# Interface mutations in an antibody Fv against a bleomycin resistance family protein

The target was a bleomycin resistance family protein from Candidatus Melainabacteria bacterium.

Target sequence: MPRGAKLTGCVPMLWVPDLTDAVEFYVETLGFKCDALEPDGHWAQVTRDGFSIMFALPYEGWDFEEPEFTGSIYFRTDKVDTLWKKISKNEDINVCYPIDDMEYGMREFGIYDLNGYLLQFGQPISDDQDDD

Starting Fv, with heavy (H:) and light (L:) chains each numbered sequentially: VH: QVQLKQSGPGLVQPSQSLSITCTVSGFSLRSHEVHWVRQSPGKGLEWLGLINIMEYTEYSPAFISRLSISEDNSKSQVFFKMNSLQADDTAIYFCARSNPSKGKYVMDYWGQGTSVTVSS VL: DIVMTQSQKFMSTTVGDRVSITCKASQNVKKHLAWYQQKPGQSPKLLIYSASKRFTGVPDRFTGSGSGTDFTLTISNMQSEDLADYFCQQSPPKSNATFGGGTKLEIK

Modelled complex:
Amino acid sequence: MPRGAKLTGCVPMLWVPDLTDAVEFYVETLGFKCDALEPDGHWAQVTRDGFSIMFALPYEGWDFEEPEFTGSIYFRTDKVDTLWKKISKNEDINVCYPIDDMEYGMREFGIYDLNGYLLQFGQPISDDQDDD
Amino acid sequence: QVQLKQSGPGLVQPSQSLSITCTVSGFSLRSHEVHWVRQSPGKGLEWLGLINIMEYTEYSPAFISRLSISEDNSKSQVFFKMNSLQADDTAIYFCARSNPSKGKYVMDYWGQGTSVTVSS
Amino acid sequence: DIVMTQSQKFMSTTVGDRVSITCKASQNVKKHLAWYQQKPGQSPKLLIYSASKRFTGVPDRFTGSGSGTDFTLTISNMQSEDLADYFCQQSPPKSNATFGGGTKLEIK
Repeated sequence: MPRGAKLTGCVPMLWVPDLTDAVEFYVETLGFKCDALEPDGHWAQVTRDGFSIMFALPYEGWDFEEPEFTGSIYFRTDKVDTLWKKISKNEDINVCYPIDDMEYGMREFGIYDLNGYLLQFGQPISDDQDDD
Repeated sequence: QVQLKQSGPGLVQPSQSLSITCTVSGFSLRSHEVHWVRQSPGKGLEWLGLINIMEYTEYSPAFISRLSISEDNSKSQVFFKMNSLQADDTAIYFCARSNPSKGKYVMDYWGQGTSVTVSS
Repeated sequence: DIVMTQSQKFMSTTVGDRVSITCKASQNVKKHLAWYQQKPGQSPKLLIYSASKRFTGVPDRFTGSGSGTDFTLTISNMQSEDLADYFCQQSPPKSNATFGGGTKLEIK
């Protein structure tokens, strides 16, 4: 009997109206690196600490005005307070909610990216080495 | 079709409380924030507060001591309550939504307004 | 609080004119500036956000410009339906929203 397939990664792709602006925000504001860019400028990838996000321009004929993604991208981090200290000093970041201890055992905060995608950052309260 | 529909009493006695319900349709309270703004001849447009997609509230410092905003997401309703009304609280009160893709305080769709008169 | 000043409360105009409405912020708000239109008995309607971006369905005769402290809403080829009150509003994420006092366009 053949063995089942393994998933070897998960990479969100975000539709954006301007590729350069999206890459710049994630690189300059969130400390990512742009590690791939399609030559015709319709697709890019940014990566930080081994985790990637892709950006794509809407395909022709799509009346794209705003994100239709009603979820979030949740980043786990080993130093959520260090991230918050850096991010909270930036007056141009739209904070959804400030850093706090949540009833479900995470210390976290949430921000919107330049296009209104929700990004959350969290760390377990009781043990820095546990995954939730 | 995005809509915000307001209800609540229009005449209030001094020192009483004002309650307005904003019923939304065409969007989710889990994707958009709802703000409250009032308009009066003497003070123009004044931002009062908001409730966000995580149900956190923010209030204007001028109103924080007497203003409460809450919601019932299952009914798509946002509730506005202001205590200790005085004559200079006579205004039209609006709920409005913001969209994070345009900015936190950028209000793209507004309710029809609730005209409130505080008798003196 | 950031004070938003619209120095002209009334402006007289005629159909077909080019009209410029100004707004000044007491502090640098970068491009975090919105414009609203309001007709008598109606709610405000968003026209411009981020200083210069038109909201969906807003005619291209409405243009926003400026950054920092000085902002302008320009209406080219004025139409009769454009007779209204116009309000600016500062919208930085870390500041409470404040509005200008408004500018009313009237027929000359």

All structures and effects described here are computed predictions, and none was tested experimentally.

## The third heavy-chain loop and the light chain

The first mutant changed H:aspartate 108 to glutamate and L:lysine 94 to serine. H:Asp108 had no stable contact, while L:Lys94 lay against target Glu91 and hydrogen-bonded to the backbone of target Ser88. The variant was predicted to be affinity-preserving, and the starting design remained the running best. L:Ser94 kept only the packing, and H:Glu108 approached the like-charged target Glu66. Elsewhere, H:Ile53 lost contact with target Cys96, but a new hydrogen bond from H:Glu33 to target Tyr112 may have compensated.

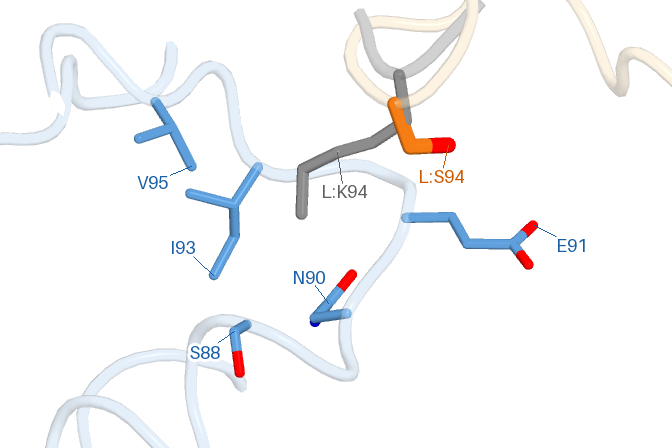
L:lysine 94 (gray) to serine (orange), with target residues including Ser88 and Glu91 in blue. Only one of the repeated predictions is pictured each time, with dashes for its possible hydrogen bonds; the text follows the consensus of the predictions, so the two can differ.

In CDR-H3, H:serine 101 to valine was paired with H:glycine 103 to aspartate. The serine had grazed target Glu66, Pro67 and Leu114 through Gly116, and the glycine target Asn94. Put simply, the pair was predicted to make the binder stick far less tightly. No reliable complex emerged, though replacing small residues may have distorted the loop.

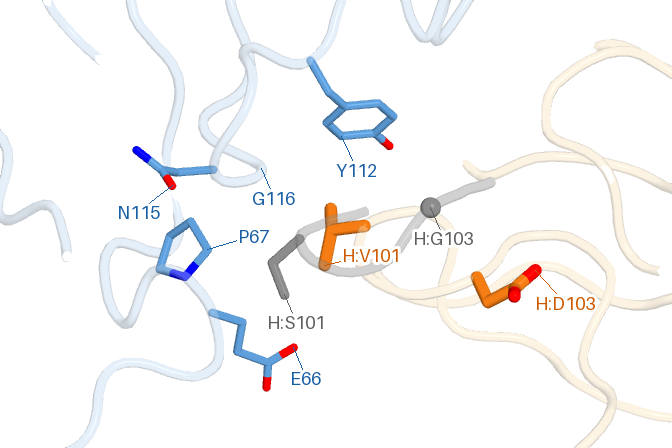
H:serine 101 to valine and H:glycine 103 to aspartate, with target Glu66, Tyr112 and Asn115.

H:proline 100 to glutamate came with L:threonine 56 to glycine. The proline had rested on target Tyr112, and the threonine had hydrogen-bonded to target Glu65. With these mutations, computed binding came out much weaker than for the running best. The binder could not be placed with confidence; a carboxylate plausibly suited the aromatic surface less than proline's nonpolar ring.

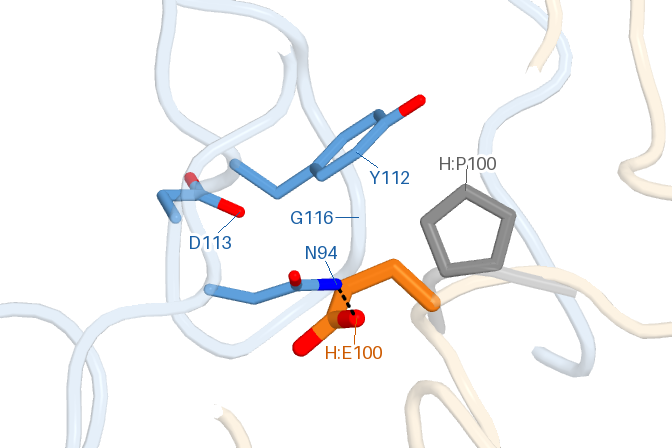
H:proline 100 to glutamate, with target Tyr112, Asp113 and Gly116.

Changing H:proline 100 to glutamine and H:glycine 103 to asparagine put neutral amides at the positions facing target Tyr112 and Asn94. Bearing these substitutions, the binder was expected to bind far less strongly. Its binding mode was uncertain. Since no charge was added, altered loop shape was a reasonable explanation: proline restricts the backbone, and glycine permits unusual turns.

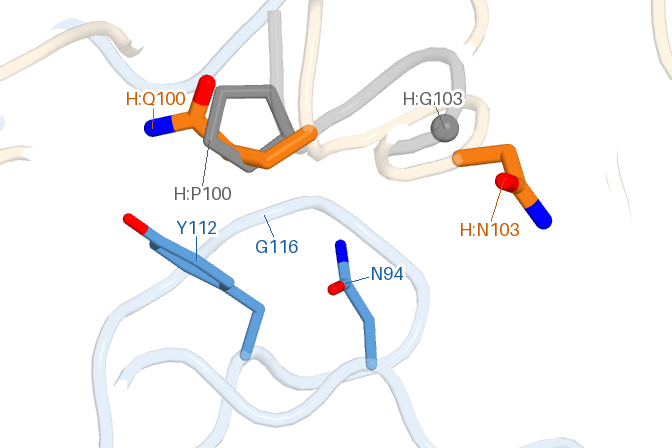
H:proline 100 to glutamine and H:glycine 103 to asparagine, with target Asn94 and Tyr112.

## Around target Glu66 and Asn94

The next mutant combined H:histidine 32 to tyrosine in CDR-H1 with H:isoleucine 53 to proline in CDR-H2. The histidine had only brushed target Glu66, while the isoleucine lay against target Cys96 and Tyr112. This variant was a stronger predicted binder than the running best, and both mutations were carried forward. H:Tyr32 hydrogen-bonded to target Glu66, while H:Pro53 only skimmed target Tyr112. H:Ser31 gained a hydrogen bond to the target Phe69 backbone, H:Glu33 another to target Tyr112, and H:Met54 packing against target Cys96. Tyrosine's longer reach and a reseating of neighbouring residues may both have contributed.

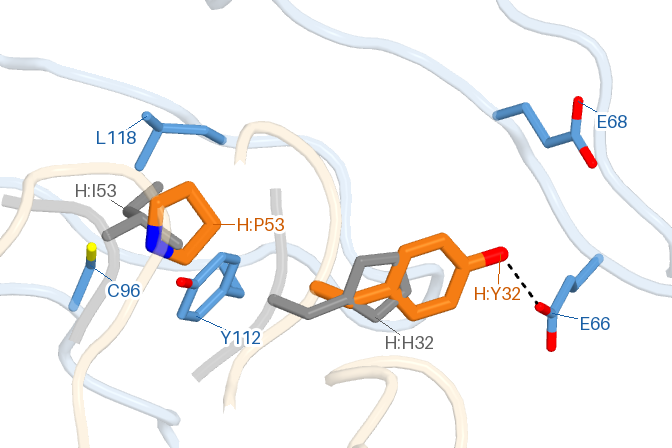
H:isoleucine 53 to proline and H:histidine 32 to tyrosine, with target Glu66, Cys96 and Tyr112.

On this background, H:serine 28 to tyrosine accompanied H:asparagine 99 to aspartate. The serine had lightly touched target Thr70, and the asparagine had hydrogen-bonded to target Glu66. The prediction marked this variant as affinity-lowering. H:Tyr28 settled against target Thr70, but H:Asp99 set a negative charge beside target Glu66, and repulsion probably outweighed the added packing.

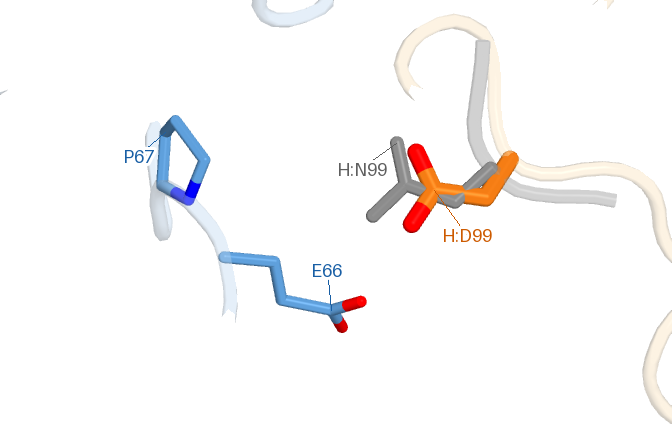
H:asparagine 99 to aspartate, with target Glu66 and Pro67.

H:tyrosine 32 to aspartate was tried with H:lysine 104 to arginine. The tyrosine had bonded to target Glu66; the CDR-H3 lysine had lain along target Asn94 and hydrogen-bonded to the target Val95 backbone. In short, the modelled binder stuck less tightly. H:Arg104 retained the lysine's contacts, whereas H:Asp32 made none that persisted, and H:Ser31 and H:Asn99 lost their hydrogen bonds. The aspartate, short and negative beside an acidic loop, was the likelier cause.

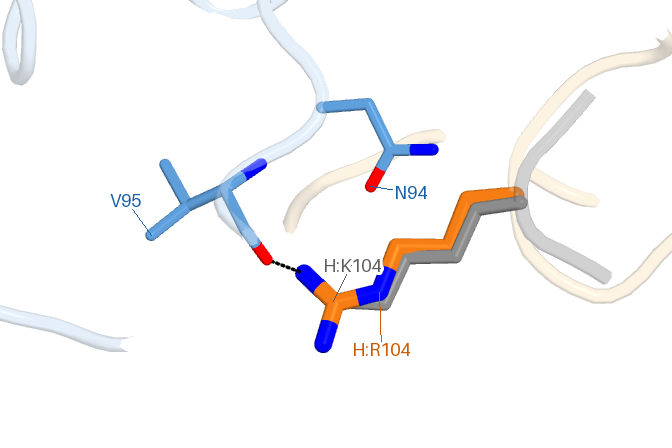
H:lysine 104 to arginine, with target Asn94 and Val95.

H:tyrosine 32 to leucine and H:proline 100 to tyrosine replaced partners of target Glu66 and Tyr112, respectively. With both, predicted binding came out far weaker than for the running best. No dependable structure resulted. Leucine's side chain cannot hydrogen-bond and tyrosine is much bulkier than proline, so either could have been responsible.

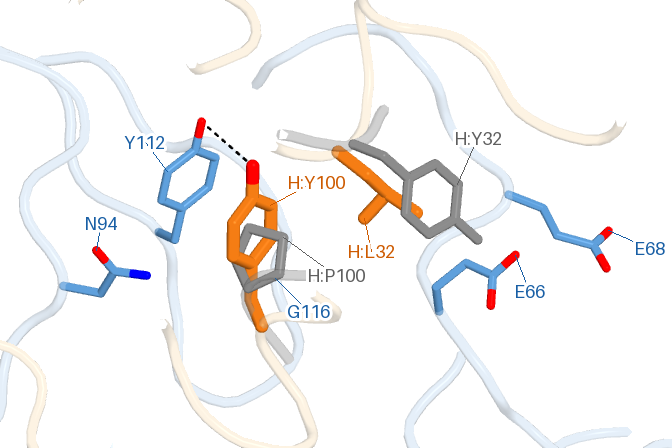
H:proline 100 to tyrosine and H:tyrosine 32 to leucine, with target Glu66 and Tyr112.

H:tyrosine 32 to valine, again opposite target Glu66, was joined by H:lysine 104 to aspartate, opposite target Asn94 and Val95. Carrying these substitutions, the binder was computed to bind much less strongly. Its placement was unresolved. Losing a hydrogen-bond donor and reversing a charge near an acidic surface may both have mattered.

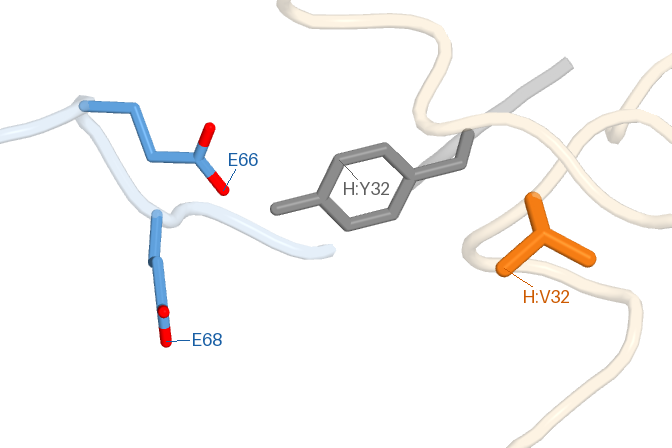
H:tyrosine 32 to valine, with target Glu66 and Glu68.

## Around target Thr70, Glu91 and Asn115

H:arginine 30 to tyrosine and L:lysine 94 to arginine altered residues that had rested on target Thr70 and Glu91, respectively. This variant was essentially no different from the running best in predicted binding and was not retained. H:Tyr30 made only glancing contact, while L:Arg94 kept its packing and hydrogen-bonded to the backbone of target Ser88, Asn90 and Ile93. The effects may have cancelled, or both may have been small.

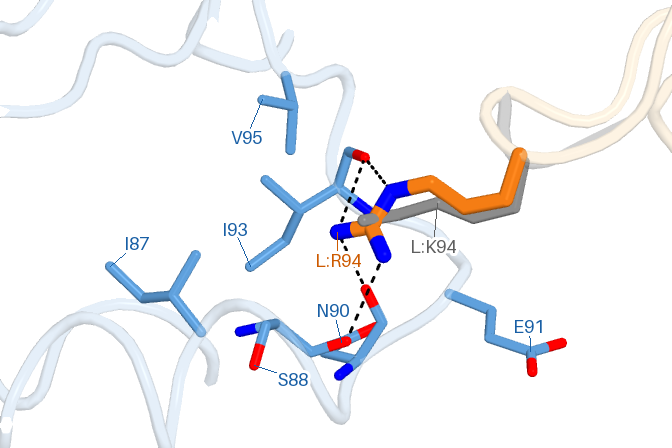
L:lysine 94 to arginine, with target Ser88, Asn90, Glu91 and Ile93.

Another mutant changed H:serine 101 to asparagine and H:lysine 104 to leucine. The serine now sat against target Asn115, and the lysine contacted target Asn94 and Val95. The variant was classed as strongly affinity-lowering in the prediction. No trustworthy pose was available, leaving crowding at H:101 and loss of positive charge at H:104 as conjectures.

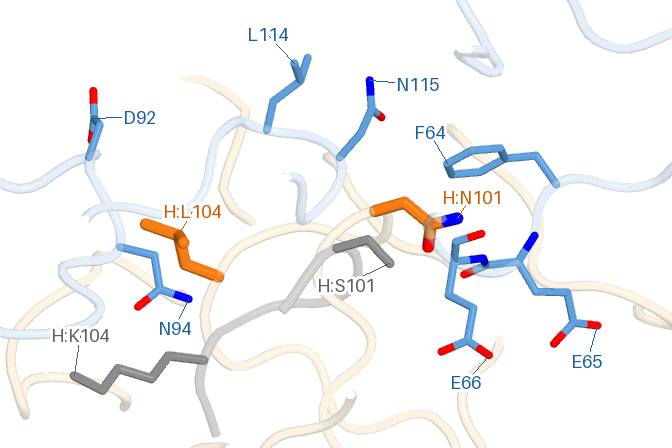
H:serine 101 to asparagine and H:lysine 104 to leucine, with target Glu66, Asn94 and Asn115.

H:asparagine 99 to tyrosine was combined with L:serine 95 to tyrosine. The asparagine had hydrogen-bonded to target Glu66, while the CDR-L3 serine had no lasting contact. Put simply, the pair was predicted to make the binder stick more tightly, and this mutant became the running best. H:Tyr99 lay across target Glu66, Pro67, Glu68 and Gly116 and hydrogen-bonded to the backbone of target Glu68 and Phe69. H:Ser31 and H:Tyr32 gained hydrogen bonds to target Glu68, although H:Arg97 lost a salt bridge with target Glu66. As L:Tyr95 also lacked a stable contact, the broad ring at H:99 was the likelier contributor, but it was not tested alone.

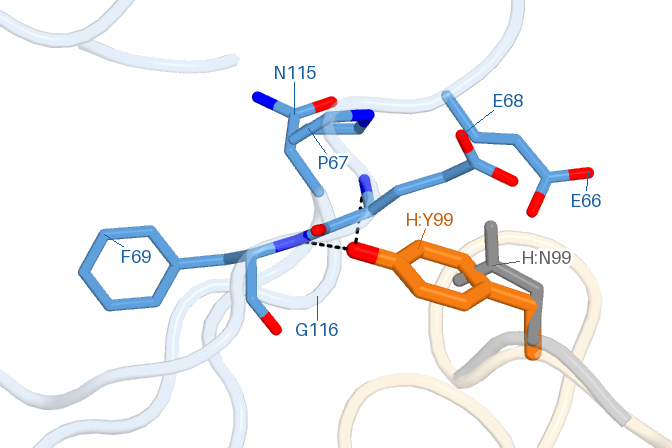
H:asparagine 99 to tyrosine, with target Glu66 through Phe69 and Gly116.

## The heavy-chain surface from target Tyr97 to Glu66

H:glutamate 33 to aspartate was paired with H:tyrosine 56 to proline. The glutamate had hydrogen-bonded to target Tyr112, and the tyrosine had leaned on target Tyr97 and Pro98. With these mutations, modelled binding came out far weaker than for the running best. No convincing complex formed. Aspartate may have been too short, while proline removed an aromatic surface and could have bent CDR-H2.

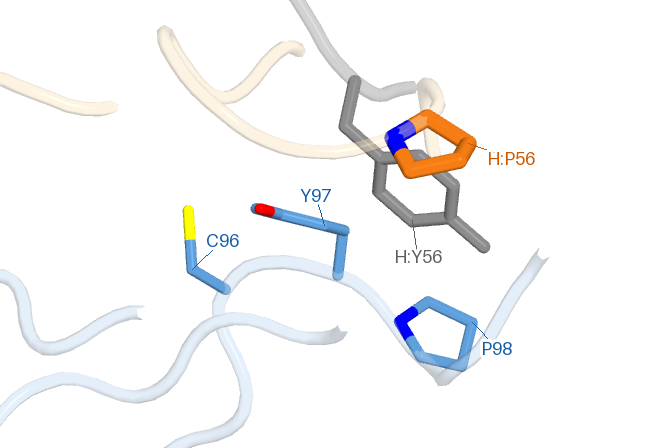
H:tyrosine 56 to proline, overlaid on the earlier design's pose, with target Cys96, Tyr97 and Pro98.

H:tyrosine 56 to phenylalanine and H:tyrosine 99 to histidine exchanged the rings contacting target Tyr97 and Pro98 and the target Glu66 loop, respectively. Bearing these substitutions, the binder was expected to bind with about unchanged strength, and the running best stood. H:Phe56 still met target Tyr97. H:His99 lay against target Glu66 and hydrogen-bonded to the target Pro67 backbone, and H:Arg97 regained its salt bridge, perhaps offsetting the reduced packing.

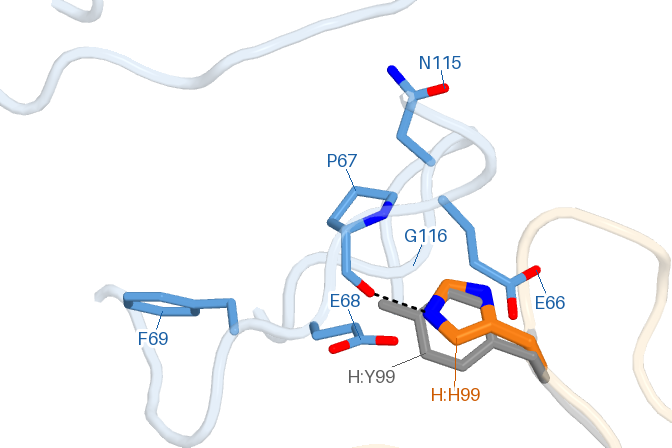
H:tyrosine 99 to histidine, with target Glu66, Pro67 and Glu68.

H:serine 101 to glutamine came with H:lysine 102 to histidine. The serine had adjoined target Asn115, and the lysine had formed a salt bridge with target Glu66. This variant was a far weaker predicted binder than the running best. Its contacts could not be assigned reliably. Histidine, being mostly neutral, would probably sustain that bridge poorly, and glutamine may have lacked room.

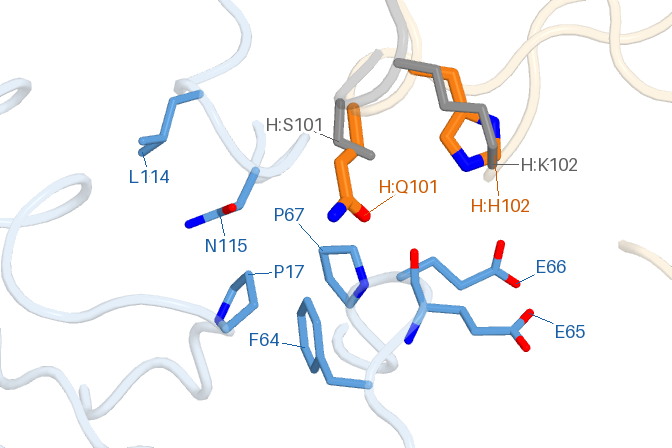
H:serine 101 to glutamine and H:lysine 102 to histidine, with target Glu65, Glu66 and Asn115.

H:tyrosine 32 to arginine accompanied H:asparagine 52 to tyrosine. The former residue had hydrogen-bonded to target Glu66 and Glu68, the latter to the target Cys96 backbone. In plain terms, the modelled binder stuck much less tightly. No well-defined arrangement was found. Any attraction between arginine and the glutamates was apparently insufficient, possibly because the large ring at H:52 obstructed close approach.

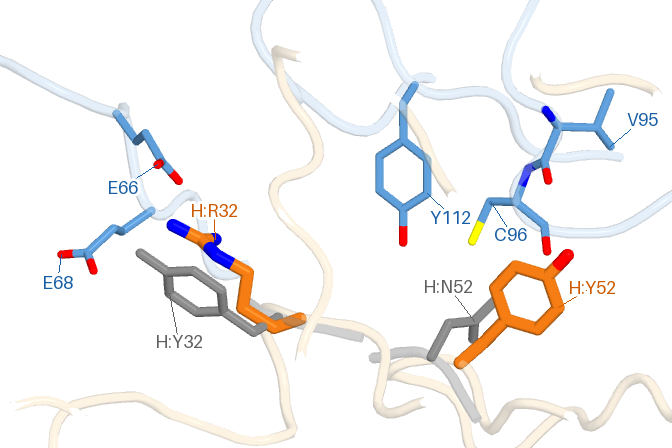
H:tyrosine 32 to arginine and H:asparagine 52 to tyrosine, overlaid on the earlier design's pose, with target Glu66, Glu68 and Cys96.

H:glutamate 33 to proline and H:asparagine 52 to serine replaced the hydrogen-bond partners of target Tyr112 and Cys96. With this pair, predicted binding came out far weaker than for the running best. H:Ser52 kept the backbone bond and, like H:Pro53, gained packing against target Cys96, while H:Pro33 met target Tyr112 without a hydrogen bond. H:Ser31 shifted from target Glu68 to Thr70 and Tyr112, and H:Arg30 lost its packing. The missing glutamate bond may have mattered, but these mixed changes did not explain so large a drop.

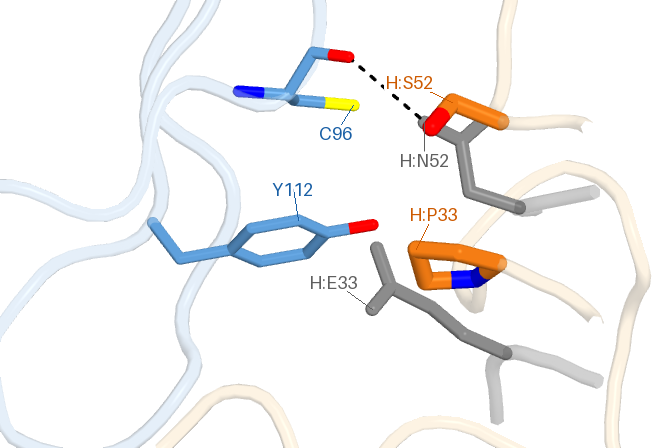
H:asparagine 52 to serine and H:glutamate 33 to proline, with target Cys96 and Tyr112.

## The whole interface

The best design overall carried H:histidine 32 to tyrosine, H:isoleucine 53 to proline, H:asparagine 99 to tyrosine and L:serine 95 to tyrosine. It was predicted to bind far more strongly than the starting Fv, with a confidently modelled interface.

Final sequence: VH: QVQLKQSGPGLVQPSQSLSITCTVSGFSLRSYEVHWVRQSPGKGLEWLGLINPMEYTEYSPAFISRLSISEDNSKSQVFFKMNSLQADDTAIYFCARSYPSKGKYVMDYWGQGTSVTVSS VL: DIVMTQSQKFMSTTVGDRVSITCKASQNVKKHLAWYQQKPGQSPKLLIYSASKRFTGVPDRFTGSGSGTDFTLTISNMQSEDLADYFCQQSPPKYNATFGGGTKLEIK

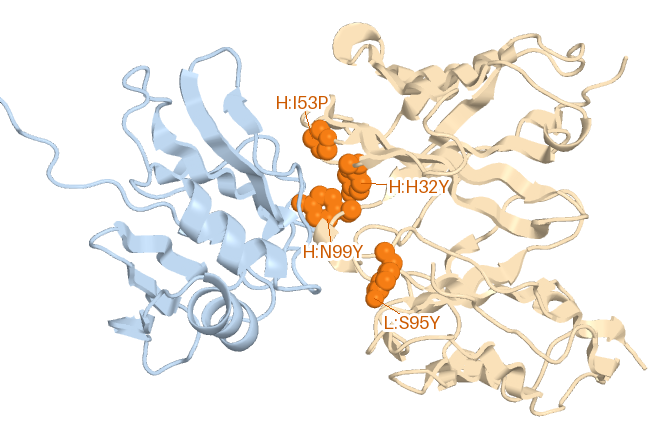
The final complex, with the target pale blue, the binder pale orange and side chains differing from the start as orange spheres.

Along the acidic target loop from Glu66 to Thr70, the predictions favored rings able to hydrogen-bond: tyrosine at H:32 and tyrosine or histidine at H:99, supported by H:Ser31 and the positive H:Lys102. Around target Cys96, Tyr97 and Tyr112, they favored keeping the hydrogen bonds of H:Glu33 and H:Asn52, the nonpolar H:Met54 and an aromatic ring at H:56. In CDR-H3, they favored retaining H:Pro100, the small H:Ser101 and H:Gly103, and a basic residue at H:104. The light chain met target Glu91 through Asn94 using L:Lys30, L:His32 and L:Pro93, which were never varied, and the apparently tolerant L:94.

The predictions disfavored mutants that put acidic residues at H:32 or H:99, added bulk at H:52, or replaced any of H:100 to H:103. Because mutations always came in pairs, each single-position preference remains an inference.